User: A tyrosine sits exposed on the N-terminal loop of this HEAT repeat domain-containing protein, beside a helical surface. A nanobody is modelled against both.

Target: MLSYFTDELPPAIQSVIQSPAGTTFEQIANQAVSALTMLDSPDVQSTAGQSVLVFLQGRGDSRQQEFVDRALQVMDKFPNYPRPRAAVALQALKTLAQKAS

Starting nanobody: QVQLQESGGGSVQAGGSLKLSCAASGRTLSYYAIGWFRQAPGQDREFVATITTSGGTDYADSVKGRFTISRDNAKNTGYLQMNSLKPEDTAVYYCAALIILYSGTRFIVYYWGQGTQVTVSS

Backbone model:
């Protein structure tokens, strides 16, 4: 019998994906990097990172949108490998956080 | 923030049909998969159906062939058509905006709806 599972995001990540209107794209990315680096499981980091990138889809300028979509596509190349998925997500969010200026 | 509101629940005799709607306000649902879950009294919430951002569907075995999940991104709404209803389908039905994780059997739910009661009498 197959079971379906519902995961919960870490509280800090839940806060990020509930950011109020007016929070900038790079502020969201910065908060996510801070939250992700405190997690000790690549599986949890991968899930949380993916969740933030999905939250960022369609936001920001066209280059930021393309970058978010590309990062998610790269993660899809590693569907069962949490360490490389976590690394891609964290690296992408760090880059997005640095584009504030 | 996305708010999800279910509608279309109610009472129906066995063999009947109902169509549930899940209307979203705020951000577009187009970036999320939509899921339907149900919870009967004294039981855990169970998976019913999902539809991906690209329209791919998956169903629990207990509802396969009887229920059809769909979405209309232009109306920011998901749907669950429930046919051939049985008393064991009686539950509170919840919609969810979610992502489907790598095995296809795990979800991260961003937003839950408030729930709508479906009662199927014999």

How should I read the results?

Reply: Structures and changes in binding are all computed, never measured. Each candidate is compared with the baseline, the best design so far. Substitutions are in the nanobody, and numbering is sequential along each chain, not an antibody scheme.

User: What about p.Tyr31Thr, p.Asp58Glu and p.Phe107Ser?

Reply: Tyr31 in CDR1 rests on target Gln57 and Gly58. Asp58 in CDR2 grazes target Tyr4, while Phe107 in CDR3 packs against it and pairs backbones with target Phe5 and Asp7. This candidate is predicted to bind far worse, with no reliable pose. Losing aromatic surface may be responsible.

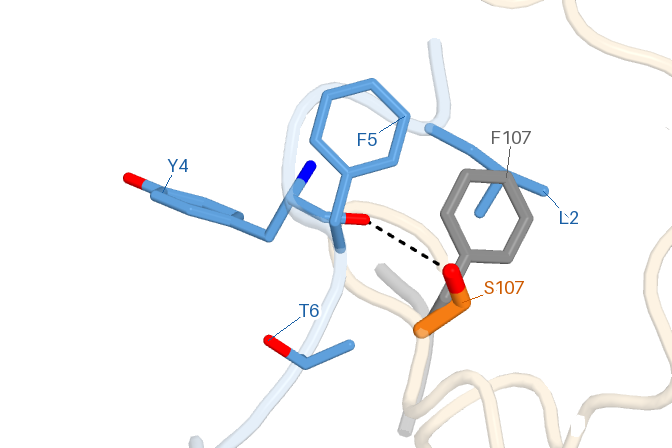
p.Phe107Ser near target Tyr4 and Phe5, with the old side chain gray, the new orange and target residues blue. The close-ups each come from a single predicted structure, whose polar contacts are dashed; the text counts only contacts that most of the models share.

User: And p.Tyr102Trp, p.Thr105Met and p.Tyr110His, all in CDR3?

Reply: Tyr102 hydrogen-bonds to target Asp43 and touches Pro79 and Asn80. Thr105 pairs backbones with target Phe5. Tyr110 lies against target Ile17, Ser51 and Val54, bonding to Ser51's backbone. The set is predicted to strengthen binding greatly and becomes the baseline. Trp102 only brushes target Pro79, Met105 packs on Tyr4, and His110 keeps Ile17 and hydrogen-bonds to Ser51. Nanobody Phe37 and Tyr111 gain contacts with target Thr6 and Ile17. The smaller histidine may let the loop settle closer, though credit is shared.

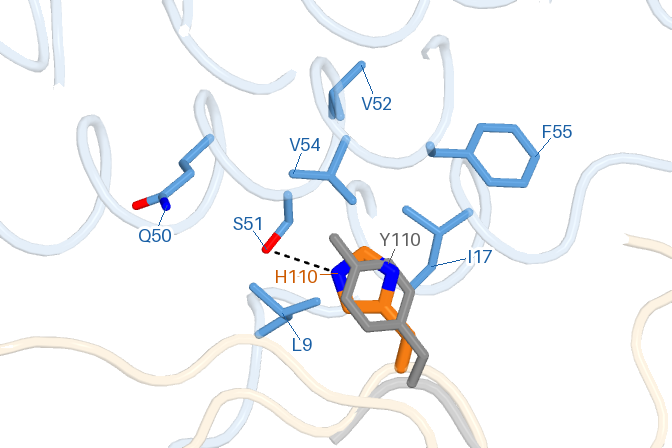
p.Tyr110His near target Ile17, Ser51 and Val54.

User: Do p.Tyr59Thr and p.Ile99Leu change anything?

Reply: Tyr59 in CDR2 has no lasting contact; Ile99 in CDR3 sits on target Gln50, Ser51 and Val54. The predicted effect is negative. Leu99 keeps those partners and Thr59 stays unengaged, so contacts don't explain it.

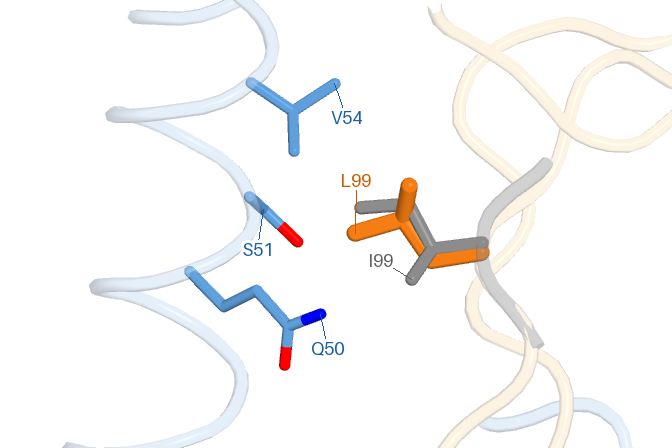
p.Ile99Leu near target Gln50, Ser51 and Val54.

User: How about p.Thr53Lys with p.Leu101Asp?

Reply: Thr53 in CDR2 has no stable partner, and Leu101 in CDR3 touches target Thr47. Predicted binding is essentially unchanged, so the baseline stays. Asp101 still meets Thr47, suggesting this polar spot needs no leucine. Trp102 gains a bond to target Asp43, while nanobody Arg106 loses its salt bridge there.

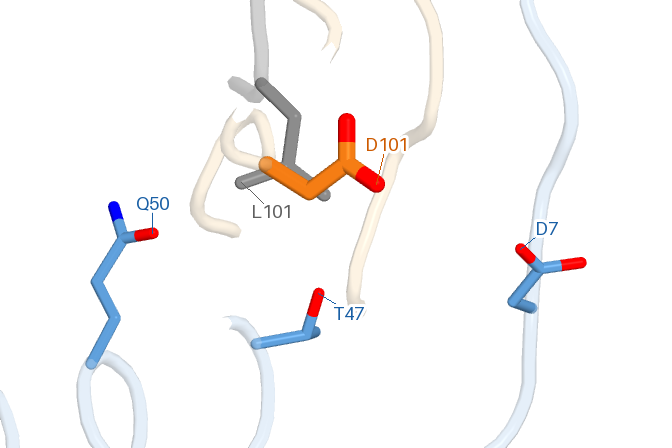
p.Leu101Asp near target Thr47 and Gln50.

User: What of p.Tyr32Arg, p.Gly104Ala and p.Ile108Ala?

Reply: Tyr32 in CDR1 covers target Val54. In CDR3, Gly104 skims target Ser3 and Phe5, and Ile108 contacts Asp7, Leu9 and Thr47. These are expected to hurt badly. No dependable pose emerges, perhaps because target Val54 and Leu9 lose nonpolar cover.

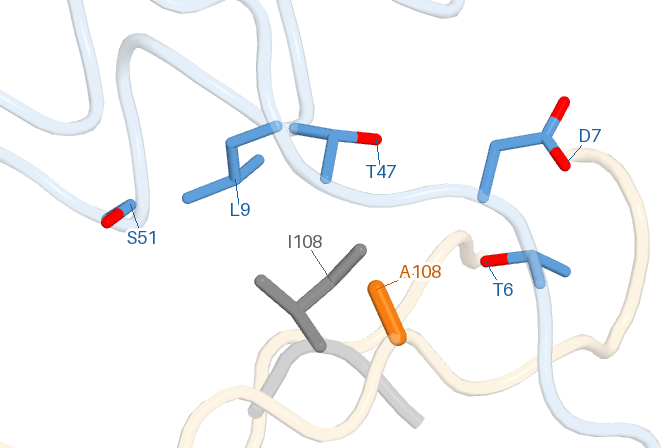
p.Ile108Ala near target Asp7, Leu9 and Thr47.

User: And p.Tyr31Val, p.Ile99Val and p.Gly104Ser?

Reply: Tyr31 meets target Gln57 and Gly58, Ile99 spans Gln50, Ser51 and Val54, and Gly104 skims the N-terminal loop. The candidate is predicted to bind much worse. Val31 touches target Val54 and Gln57, Val99 retains only Val54, and Ser104 has no lasting partner. The shorter valine probably leaves the helix less covered.

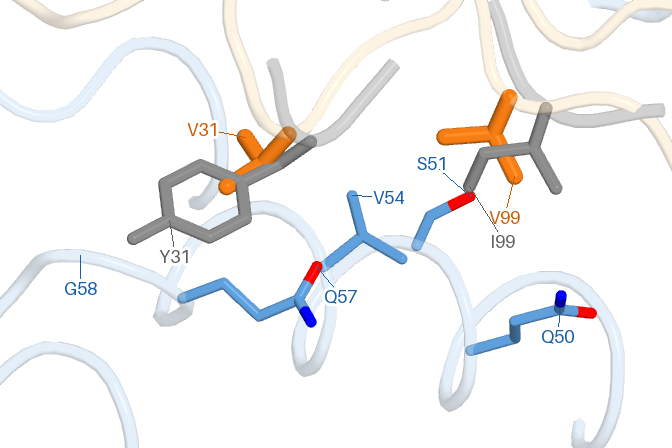
p.Ile99Val and p.Tyr31Val near target Gln50, Val54 and Gln57.

User: What happens with p.Tyr31His, p.Phe107Tyr and p.Ile108Val?

Reply: Tyr31 lies on target Gln57 and Gly58, Phe107 on Tyr4 and Thr6, and Ile108 on Asp7, Leu9 and Thr47. The predicted effect is strongly negative. Without a trustworthy pose, the cause among these modest changes is unclear.

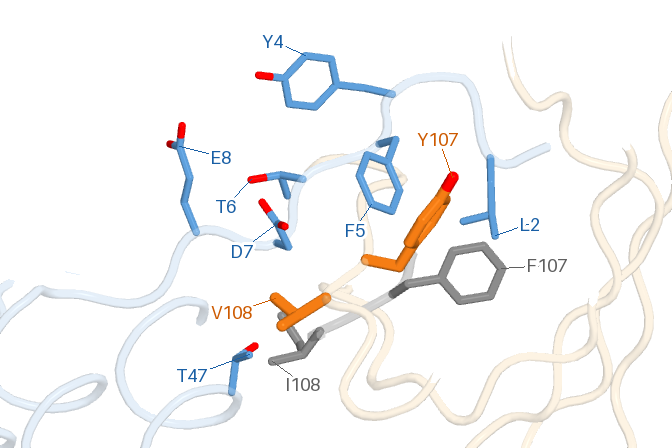
p.Phe107Tyr and p.Ile108Val near target Tyr4, Thr6 and Thr47.

User: And p.Phe107Tyr with p.Tyr32Val?

Reply: Phe107 lines the target's N-terminal loop, and Tyr32 covers target Val54. The pair is predicted to impair binding severely, leaving no convincing pose. The added hydroxyl may fit poorly, or valine may lack tyrosine's reach.

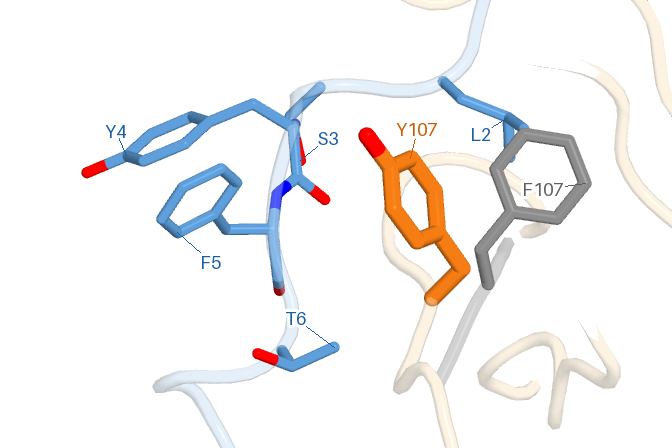
p.Phe107Tyr near target Tyr4, Phe5 and Thr6.

User: What about p.Ile99Thr and p.Arg106Gly?

Reply: Ile99 packs on the helix around target Ser51, and Arg106 forms salt bridges with target Asp7 and Asp43. This is predicted to weaken binding sharply. The pose is uncertain, plausibly because nonpolar packing and charge pairing disappear together.

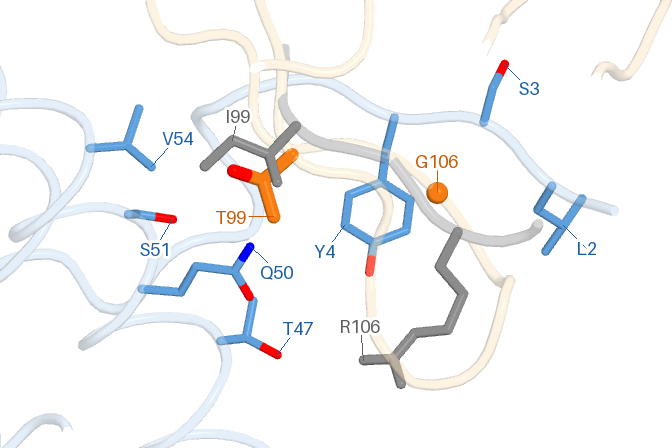
p.Ile99Thr and p.Arg106Gly near target Tyr4, Gln50 and Val54.

User: How do p.Asp58Asn and p.Leu98Gly fare?

Reply: Asp58 now hydrogen-bonds to target Tyr4; Leu98 in CDR3 has no steady partner. They are expected to help, and both carry forward. Asn58 keeps the bond and also packs on Tyr4, though Phe107 lets go of it. Gly98 stays unengaged, while nanobody Val109 pairs backbones with target Asp7. A neutral amide may suit the ring better, or glycine may let CDR3 resettle.

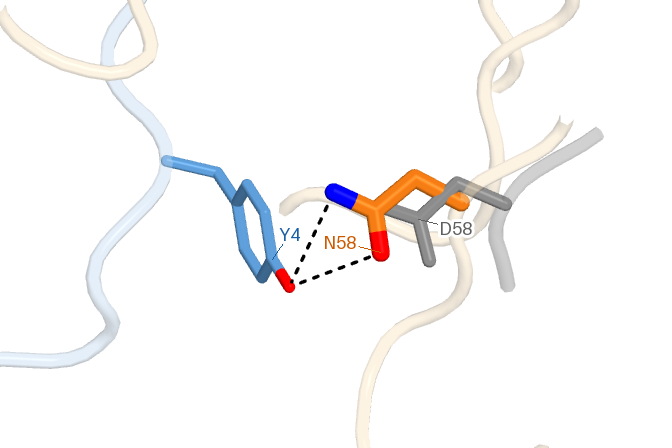
p.Asp58Asn near target Tyr4.

User: And p.Ile99Tyr with p.Tyr111His?

Reply: Ile99 now touches target Gln50 and Val54. Tyr111 in CDR3 bonds to the backbone of target Ile17 and leans on Gln18. The predicted effect is heavily negative, with no credible pose. Tyrosine may crowd the helix, and histidine may fall short of Ile17.

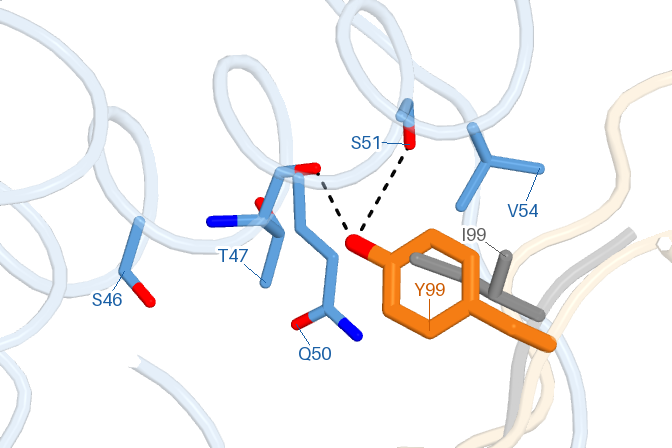
p.Ile99Tyr near target Gln50, Ser51 and Val54.

User: What about p.Tyr31Arg and p.Met105Thr?

Reply: Tyr31 touches target Gln57; Met105 packs on target Tyr4 and pairs backbones with Phe5. The candidate is predicted to bind far worse. Arg31 keeps Gln57, and Thr105 keeps the pairing but not the packing. Nanobody Arg27 loses bonds to the backbone of target Val54 and Gln57, so both ends of the interface may loosen.

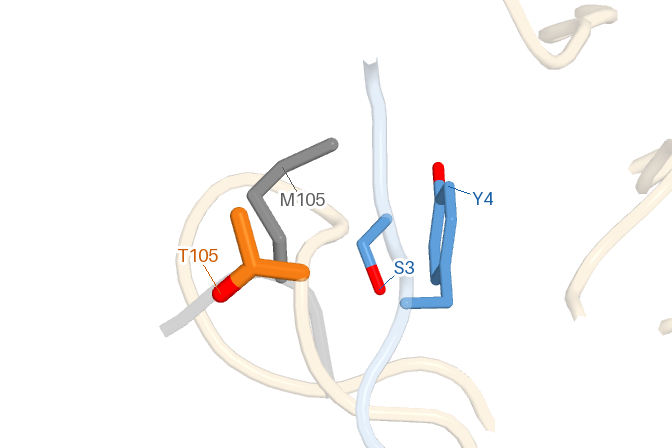
p.Met105Thr near target Ser3 and Tyr4.

User: And p.Tyr59Pro, p.Ile99Leu and p.Tyr111Phe?

Reply: Tyr59 is unengaged, Ile99 meets target Gln50 and Val54, and Tyr111 bonds to target Ile17. These are expected to hurt. Pro59 stays unengaged and Leu99 adds target Ser51, but Phe111 only grazes Ile17. The missing hydroxyl is a plausible contributor.

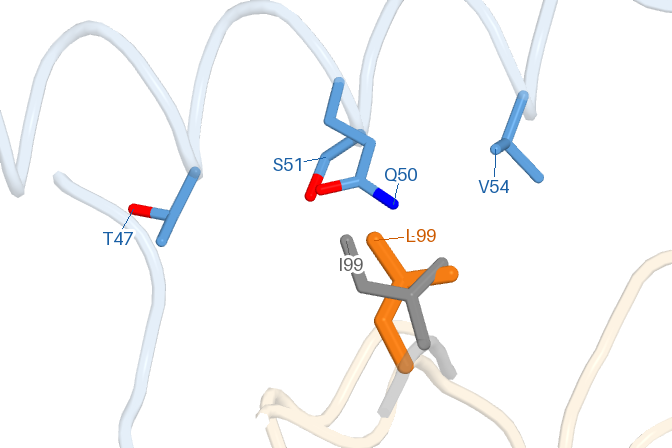
p.Ile99Leu near target Gln50, Ser51 and Val54.

User: What do p.Tyr32Leu, p.Met105Phe and p.Val109Asn do?

Reply: Tyr32 covers target Val54, Met105 touches Tyr4, and Val109 rests on Thr6 while pairing with Asp7. They are predicted to weaken binding greatly, and no firm pose results. Extra bulk or polarity might disturb CDR3's fit, but losing Tyr32 could suffice.

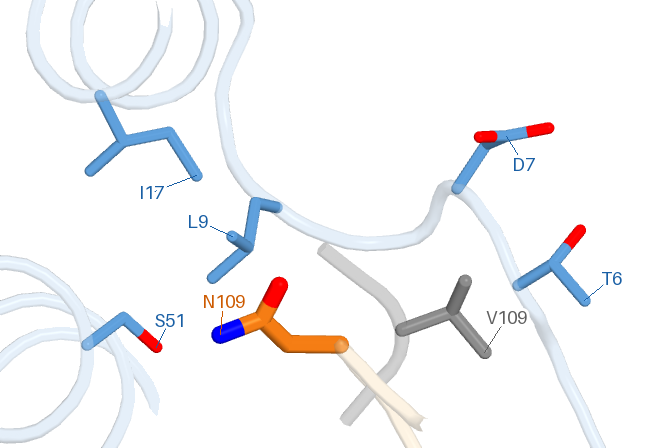
p.Val109Asn near target Thr6, Asp7 and Leu9.

User: How about p.Tyr32Pro, p.Ile108Tyr and p.Tyr111Ser?

Reply: Tyr32 contacts target Val54, Ile108 meets Asp7 and Leu9, and Tyr111 holds Ile17 and Gln18. The set is predicted to impair binding drastically, with the pose unresolved. Proline may distort CDR1, tyrosine may overfill its space, and serine probably cannot reach.

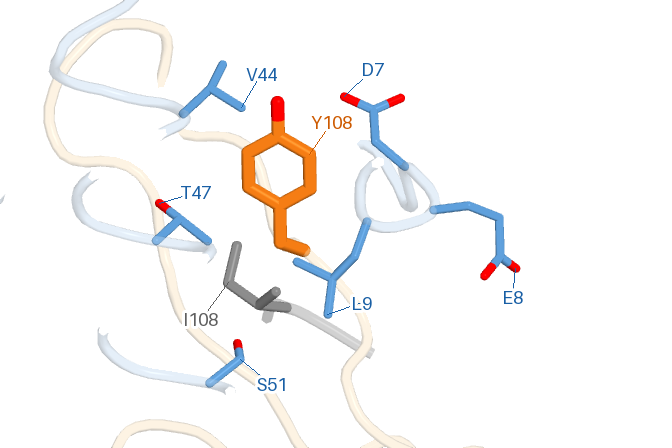
p.Ile108Tyr near target Asp7, Leu9 and Thr47.

User: And p.Leu101Asp, p.Ile108Val and p.Val109Ala?

Reply: Leu101 touches target Thr47, Ile108 meets Asp7 and Leu9, and Val109 contacts Thr6 and Asp7. This candidate is predicted to improve binding and becomes the baseline. Val108 packs on target Leu9 and Thr47, while Asp101 and Ala109 make only glancing contact. Nanobody Ile100 and Trp102 gain hydrogen bonds to target Gln50 and Asp43, though Asn58 loses its bond to Tyr4. Smaller side chains may let CDR3 sit nearer the helix.

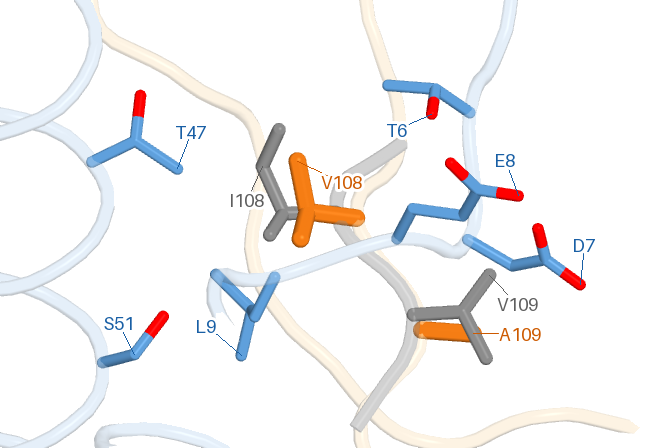
p.Ile108Val and p.Val109Ala near target Thr6, Leu9 and Thr47.

User: Which design is best overall?

Reply: That last baseline, predicted to bind far better than the start, with a confidently modelled interface. It carries p.Asp58Asn, p.Leu98Gly, p.Leu101Asp, p.Tyr102Trp, p.Thr105Met, p.Ile108Val, p.Val109Ala and p.Tyr110His.

Final nanobody: QVQLQESGGGSVQAGGSLKLSCAASGRTLSYYAIGWFRQAPGQDREFVATITTSGGTNYADSVKGRFTISRDNAKNTGYLQMNSLKPEDTAVYYCAAGIIDWSGMRFVAHYWGQGTQVTVSS

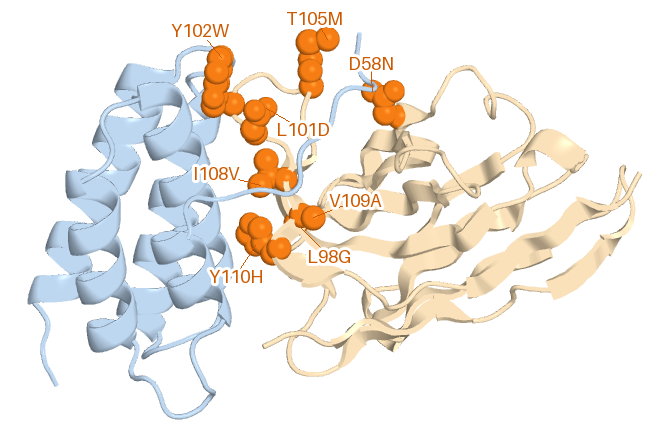
The final complex, target pale blue and nanobody pale orange, with side chains that differ from the start as orange spheres.

User: So what does this target want?

Reply: The predictions favor CDR3 fitted closely to the helices: Ile99 on target Gln50, Ser51 and Val54, a compact nonpolar residue at 108 on Leu9 and Thr47, and a small polar ring at 110 bonding to Ser51. Trp102 ends up spread across target Asp43, Ser46, Asn80, Pro82 and Arg85, and Tyr111 bonds to Ile17's backbone. In CDR1, Arg27 bonds to the backbone around target Phe55, with Tyr31 and Tyr32 covering Gln57 and Val54.

Nanobody positions 101 and 109 accept aspartate and alanine. The predictions discourage replacing Tyr31, Tyr32, Ile99, Tyr111 or Phe107, although Phe107 is not among the final contacts. Every substitution comes with others, so these preferences remain inferences.